# Side-chain swaps in a minibinder against the toxin YoeB

The target is YoeB, a toxin from candidate-phylum bacteria, and the sequence used may represent just one domain. The site spans a strand and neighboring helices, mixing hydrophobic side chains with lysines and arginines. The binder is a helical protein of 94 residues.

Target sequence: MKRFLFSLKFVRKLRDIKHKNKDLGESIRKQLKLFKANPKHQSLRLHKLRGNLKDVWSISVNKSFRLLYTENAGSYYFFDLGFHSEIYER

Starting binder: QSKDADKIVKILMQLMAQAFFGLSEEDSKPDIEKLEKLSKKNGLDPEVLQALQLAFDGQEENESFKELKKEHPKSFKFFFKRIEDVDKKDKAKE

Predicted starting complex, target first:
């Protein structure tokens, strides 16, 4: 079973969301729990991003909000989250 | 010494995310062990760690939190500043 690791940026954004947008925070919680239980679940819309991002994967929380992670042999490293337009324009 | 404070803050943030997502105690065990070692090395009061967790959970109105903040004003100021500094350094890497 792989470990779940989170970057400081991810945790900072998550903390802000928990305080400012309770419903979104719960949606994020739900989707990551679903990912742990069944990473093949269709609602995750799991897909690999392209370009210079080193095997970055995207999890859908809703139509416009995403979690980003990379996968190693022993861990999932969640390094960012946000609205689609904000995280892909970087 | 300030590097240890930054490591402690980073571990606390990791543990808070793991708790939010309901991850198992097995998933958190390595981080808990690191936190205990660093806290012992640096003489960190366990009550300060508990109070930091309450603040992260948004429980600043909790009577235990208010009391701990009063009893450890320098430690609270130090760790909240370190959290801000760690966030600032991390943003600079973006």
């Amino acid at each position: 079973m792989k470990r779940f690791l989170f970057s400081l940026k991810f945790v900072r954004k998550l903390r802000d969301i928990k305080h400012k947008n309770k419903d979104l925070g719960e949606s994020i919680r739900k989707q990551l729990k679903l990912f742990k239980a069944n990473p093949k679940h269709q609602s995750l819309r799991l897909h690999k991003l392209r370009g210079n991002l080193k095997d970055v994967w995207s999890i859908s929380v809703n139509k416009s909000f995403r979690l980003l992670y990379t996968e190693n042999a022993g861990s999932y490293y969640f390094f960012d989250l946000g609205f689609h337009s904000e995280i892909y324009e970087r | 010494q300030s590097k240890d404070a930054d490591k402690i803050v980073k571990i606390l943030m990791q543990l808070m995310a793991q708790a939010f997502f309901g991850l198992s105690e097995e998933d958190s065990k390595p981080d808990i062990e690191k936190l205990e070692k660093l806290s012992k090395k640096n003489g960190l009061d366990p009550e300060v760690l508990q109070a930091l967790q309450l603040a992260f959970d948004g429980q600043e109105e909790n009577e235990s939190f208010k009391e701990l903040k009063k009893e450890h004003p320098k430690s609270f100021k130090f760790f909240f500043k370190r959290i801000e500094d760690v966030d600032k350094k991390d943003k600079a890497k973006e």

All structures and changes in binding described here come from computer predictions, with nothing measured at the bench. Each trial swaps residues in the template, the best binder so far, and is compared with it. Residues belong to the binder unless marked as the target's.

## Trial 1: M16E + Q18M

M16E + Q18M gives a predicted gain. In helix 1, M16 has no steady target contact, whereas E16 forms a salt bridge with target R15. M18 keeps the glutamine's packing against target F6 but gives up its hydrogen bond to the backbone of target F4. Elsewhere, D87 loses its packing against target R12. The new charge pair is a plausible benefit, though the swaps cannot be judged separately. Both enter the template.

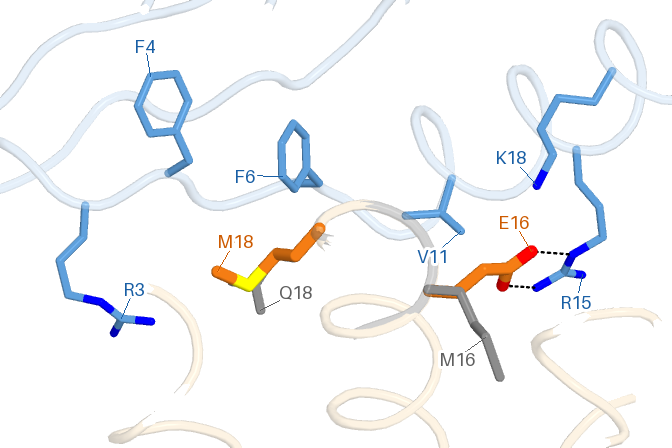
Q18M and M16E near target F4, F6, R15 and K18, with old side chains in gray, new ones in orange and target residues in blue. These views use one predicted model apiece and draw its polar contacts as dashes; the text follows the consensus of the predictions, so the two can differ.

## Trial 2: F20M + D90G

F20M + D90G is predicted to diminish binding sharply. F20, in helix 1, lies against target L14, K18, G25 and R29, and its backbone hydrogen-bonds to that arginine. Methionine retains only target L14 and K18. In helix 5, D90 packs against target L8, hydrogen-bonds to the backbone of target K9 and pairs with target R12, while glycine merely grazes the leucine. Either swap could be costly, and neither is kept.

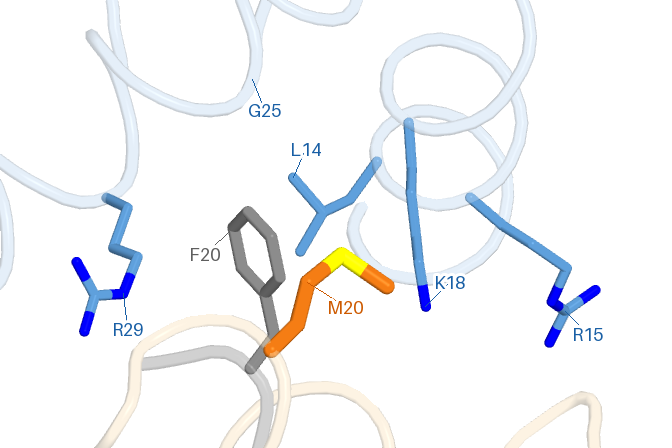
F20M beside target L14, R15, K18, G25 and R29.

## Trial 3: D87E

D87E is computed to be favorable. From helix 5, the template's aspartate only brushes target R12 and R15. Glutamate packs against the first and forms a salt bridge with the second. The charge is unchanged, so the benefit probably comes from the reach of one extra methylene group. E87 joins the template.

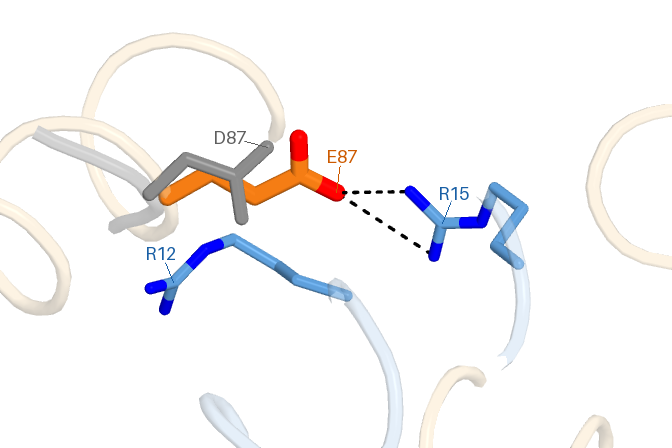
D87E with target R12 and R15.

## Trial 4: D31F + D57N

D31F + D57N is predicted to boost binding. In helix 2, D31 trades its salt bridge with target R3 for phenylalanine packing against target L5. Position 57, in helix 3, has no steady target contact before or after. Covering a leucine may be worth more than the charge pair, but an indirect contribution from N57 cannot be excluded. Both swaps carry forward.

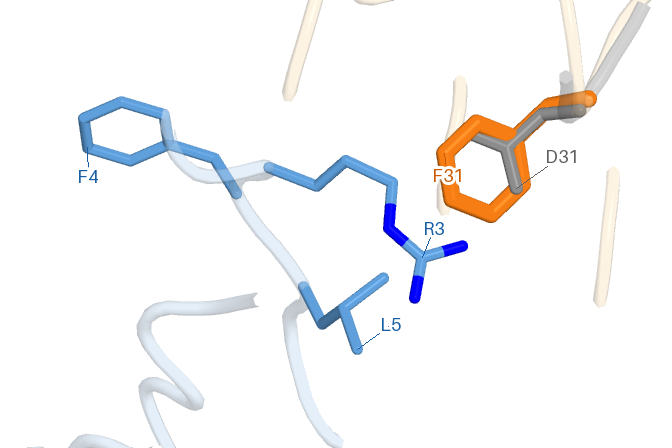
D31F alongside target R3, F4 and L5.

## Trial 5: A55G

A55G brings a predicted loss. Neither residue at this helix 3 position steadily touches the target, so contacts do not explain the result. Glycine's flexibility may make the helix less stable. The template keeps A55.

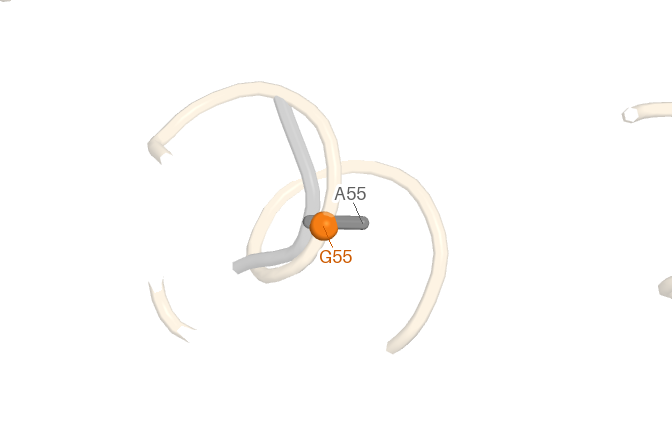
A55G, with no target residue close enough to be drawn.

## Trial 6: F21K + E94W

F21K + E94W produces a large predicted loss, and the variant cannot be placed on the target with confidence. In the template, F21 extends from helix 1 among target F6, F10, L14, I28, R29 and L32, a mostly hydrophobic pocket that should suit a charged lysine poorly. Tryptophan also removes the charge with which E94, in the terminal loop, pairs with target R12. Either could contribute, and both are dropped.

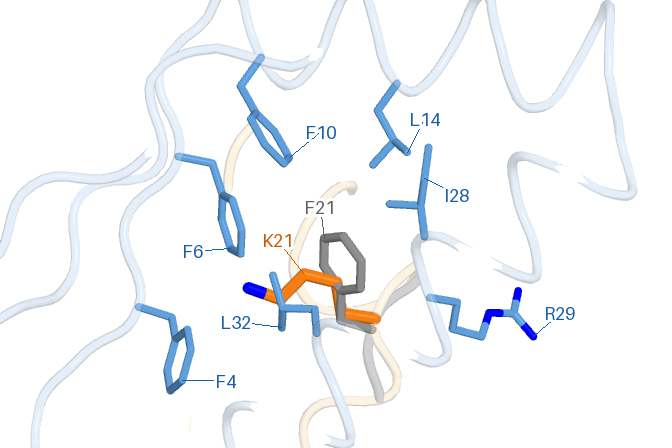
F21K laid onto the template's pose, among target F6, F10, L14, I28, R29 and L32.

## Trial 7: D27E

D27E leaves predicted binding about the same. Both acids form a salt bridge from helix 2 to target K36, and glutamate adds packing against target M1. Extra length seems to offer little when aspartate already reaches its partner. D27 stays.

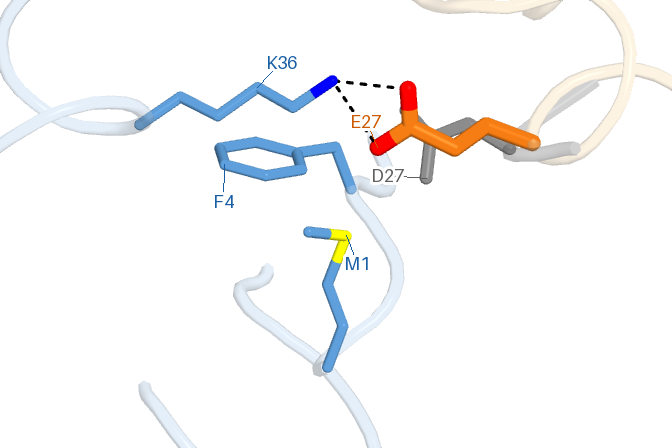
D27E near target M1, F4 and K36.

## Trial 8: L12I

L12I is computed to be unfavorable. Neither side chain at this helix 1 position makes steady target contact. Elsewhere, F56 comes to rest against target R15, and K91 approaches the like charge of target R12. Isoleucine, branched close to the backbone, may subtly shift the binder's helices, but the cause is uncertain. L12 is retained.

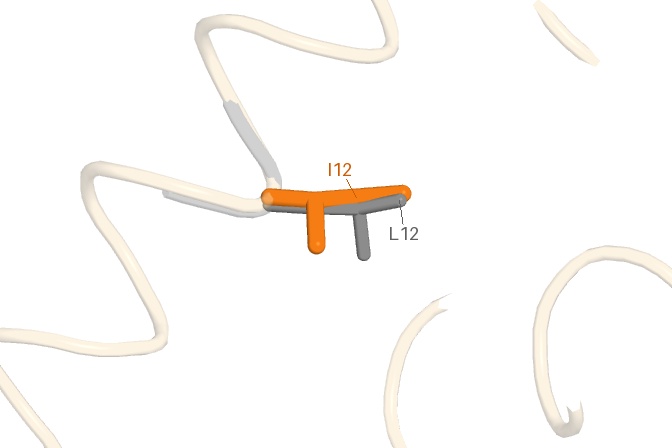
L12I, with no target residue within drawing range.

## Trial 9: Q14L + E87P

For Q14L + E87P, the predicted loss is large. Q14, in helix 1, packs against target L5 and hydrogen-bonds to the backbone of target F6. Leucine touches that phenylalanine but cannot supply the bond. Proline loses E87's contacts with target R12 and R15 and may distort helix 5. E16 gains a salt bridge with target K18, while D27 loses its own with target K36. The template is unchanged.

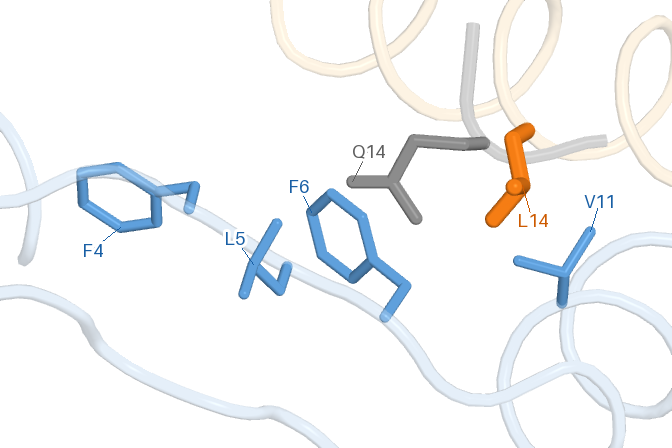
Q14L next to target F4, L5, F6 and V11.

## Trial 10: K10L + A17V

K10L + A17V is computed to be strongly unfavorable. Both sit in helix 1. Leucine packs against target L8, as lysine does. Valine keeps alanine's contact with target F6 and adds target V11 and L14, while M18 loses touch with the phenylalanine. Valine may crowd a tight space despite its added contacts, although K10L could also be responsible. Neither is adopted.

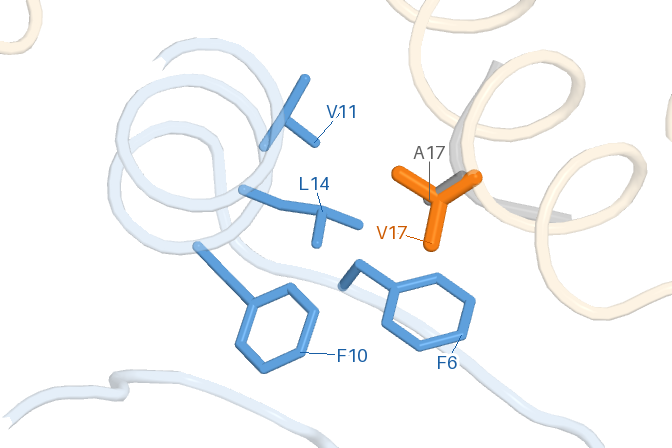
A17V among target F6, F10, V11 and L14.

## Trial 11: Q14D + F20Y

Q14D + F20Y leads to a steep predicted loss. Aspartate touches target F6 but lacks glutamine's hydrogen bond to its backbone and the packing against target L5. Tyrosine keeps target L14, K18 and R29, losing target G25 and the backbone hydrogen bond. Farther away, D90 and E94 lose contacts with target K9, suggesting a broader shift that either swap might cause. Both are discarded.

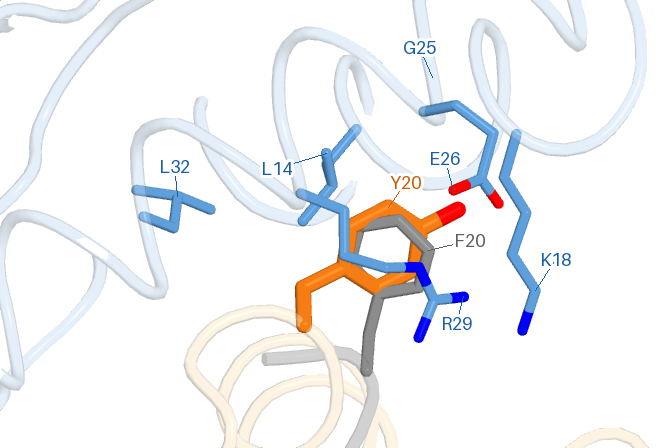
F20Y with target L14, K18, G25, E26, R29 and L32.

## Trial 12: E16I + F20W

E16I + F20W is predicted to diminish binding greatly. Isoleucine gives up the salt bridge with target R15 and finds no steady replacement. Tryptophan packs against the same target residues as F20, but the backbone hydrogen bond to target R29 disappears. The missing charge, the bulkier ring or both may be responsible. The template stands.

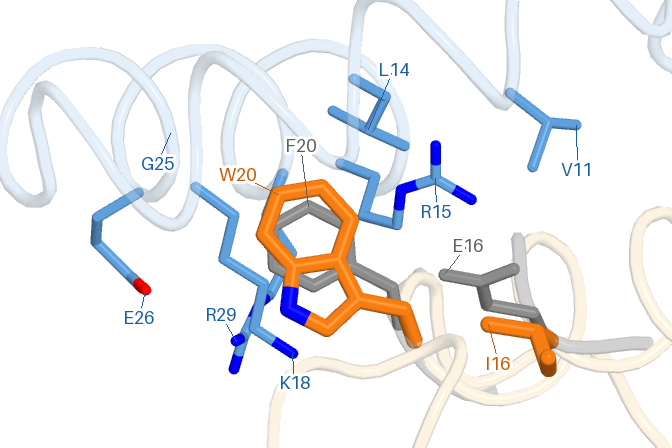
F20W and E16I near target V11, L14, R15, K18, G25 and R29.

## Trial 13: F21R

F21R causes a large predicted loss, leaving no reliable model of the complex. Unlike trial 6, this change isolates position 21. Lysine and arginine both put a positive charge where an aromatic ring meets target F6, F10, L14, I28 and L32, and burying that charge is probably too costly. F21 remains.

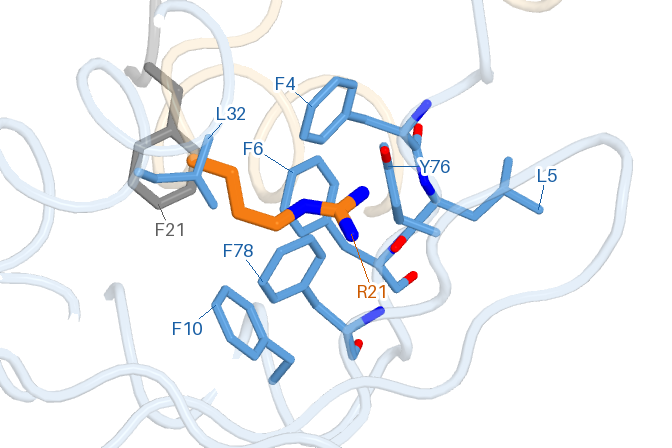
F21R laid onto the template's pose, near target F4, L5, F6, F10 and L32.

## Trial 14: F20I + K91N

F20I + K91N is computed to be highly unfavorable. Like methionine earlier, isoleucine keeps target L14 and K18 but loses target G25 and R29. In helix 5, asparagine replaces K91's packing against target R12 with a hydrogen bond. That exchange looks chemically reasonable, making the lost ring the likelier cause, though this is not isolated. Neither swap carries forward.

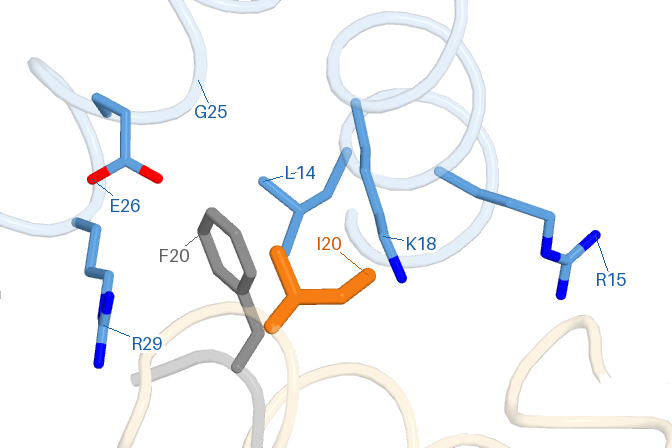
F20I beside target L14, K18, G25 and R29.

## Trial 15: E16Q + E94K

With E16Q + E94K comes a large predicted loss. Neutral glutamine only skims target V11, R15 and K18, forming no salt bridge. K94 loses the pairing with target R12 and puts a positive charge near target K9, while K91 sits close to target R12. Lost attraction and added repulsion probably combine. Both glutamates stay.

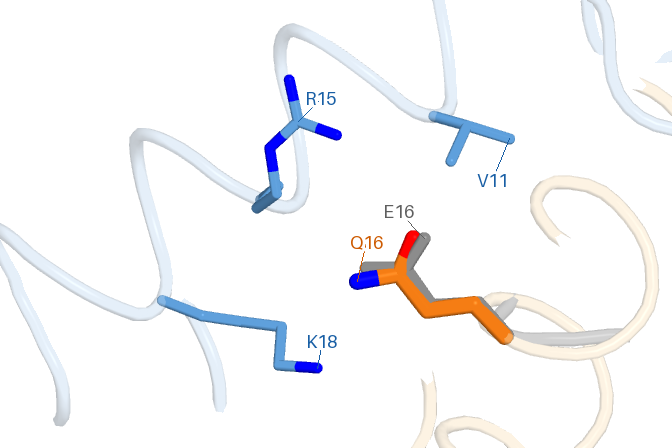
E16Q with target V11, R15 and K18.

## Trial 16: D90W

D90W is predicted to diminish binding severely. Tryptophan packs against target L8, K9 and R12, but loses aspartate's hydrogen bond to the lysine's backbone and its salt bridge with the arginine. Together with D90G, this suggests that the position needs polar interactions that bulk cannot replace. The template keeps D90.

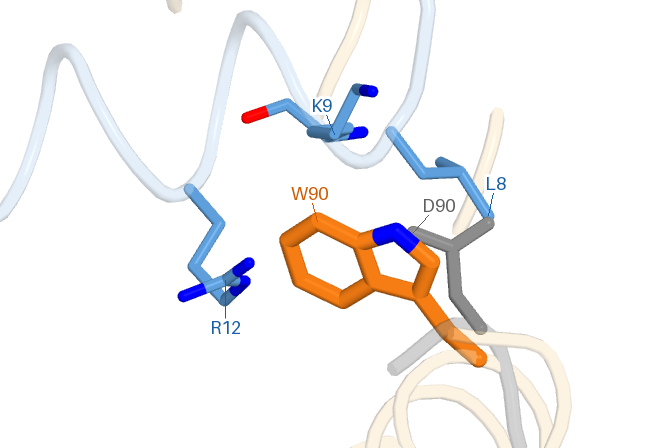
D90W against target L8, K9 and R12.

## Trial 17: E16N + F31Q

E16N + F31Q results in a major predicted loss. Short, neutral asparagine loses the salt bridge with target R15 and just brushes target K18. Glutamine scarcely reaches target L5, where F31 packs, and F20 also slips off target G25. A charge pair and hydrophobic packing vanish together, so their costs cannot be separated. Both swaps are set aside.

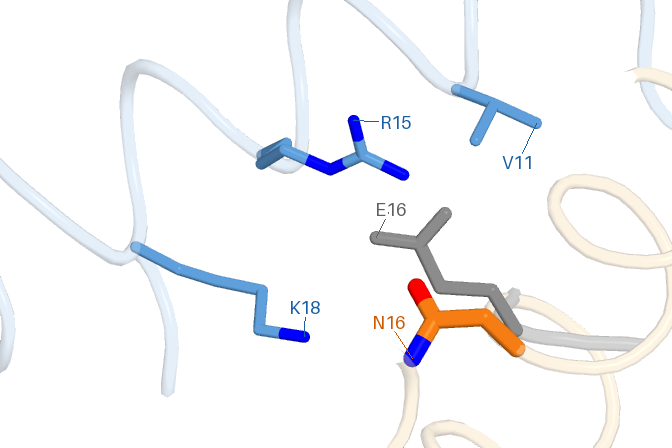
E16N near target V11, R15 and K18.

## Trial 18: E94Y

E94Y is computed to be very unfavorable. Glutamate packs against target K9 and forms a salt bridge with target R12, whereas tyrosine only grazes the lysine. This lone swap, consistent with the earlier variants carrying W94 or K94, suggests that the terminal residue's acidic side chain matters. E94 is retained.

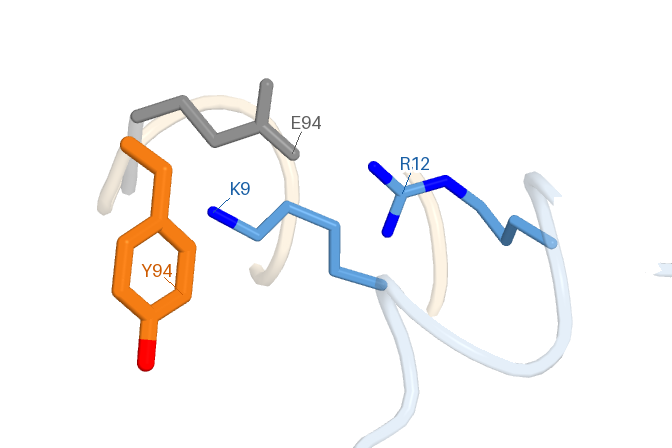
E94Y with target K9 and R12.

## The final design

The best design is the template from trial 4, carrying M16E + Q18M + D31F + D57N + D87E. It shows a large predicted gain over the start, and its interface is modelled with confidence.

Final binder: QSKDADKIVKILMQLEAMAFFGLSEEDSKPFIEKLEKLSKKNGLDPEVLQALQLAFNGQEENESFKELKKEHPKSFKFFFKRIEDVEKKDKAKE

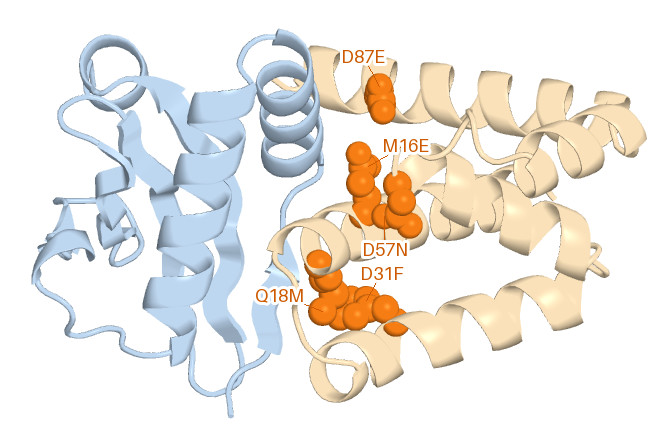
The whole final complex, with the target in pale blue, the binder in pale orange and side chains that differ from the start as orange spheres.

## What this target wants from a binder

The predictions favor a hydrophobic center anchored by helix 1. F21 fills the pocket around target F6, F10, L14, I28 and L32, where positive charge should be avoided. Phenylalanine also appears preferred at 20, spanning target L14 to R29, although every replacement came with another swap. Similarly qualified evidence supports Q14 for hydrogen bonding to the target backbone, a small residue at 17 and F31 against target L5.

Around this center, the predictions favor acids that reach the target's positive charges. Single swaps support E87 facing target R15, and D90 and E94 facing target R12. Paired swaps also point to E16 facing target R15, while either acid serves at 27 opposite target K36. Trading these charges for neutral, bulky or positive side chains is generally expected to weaken binding.

Even away from the interface, the predictions favor keeping L12 and A55, probably because glycine or branching near the backbone disturbs the helices that hold the contacting residues in place.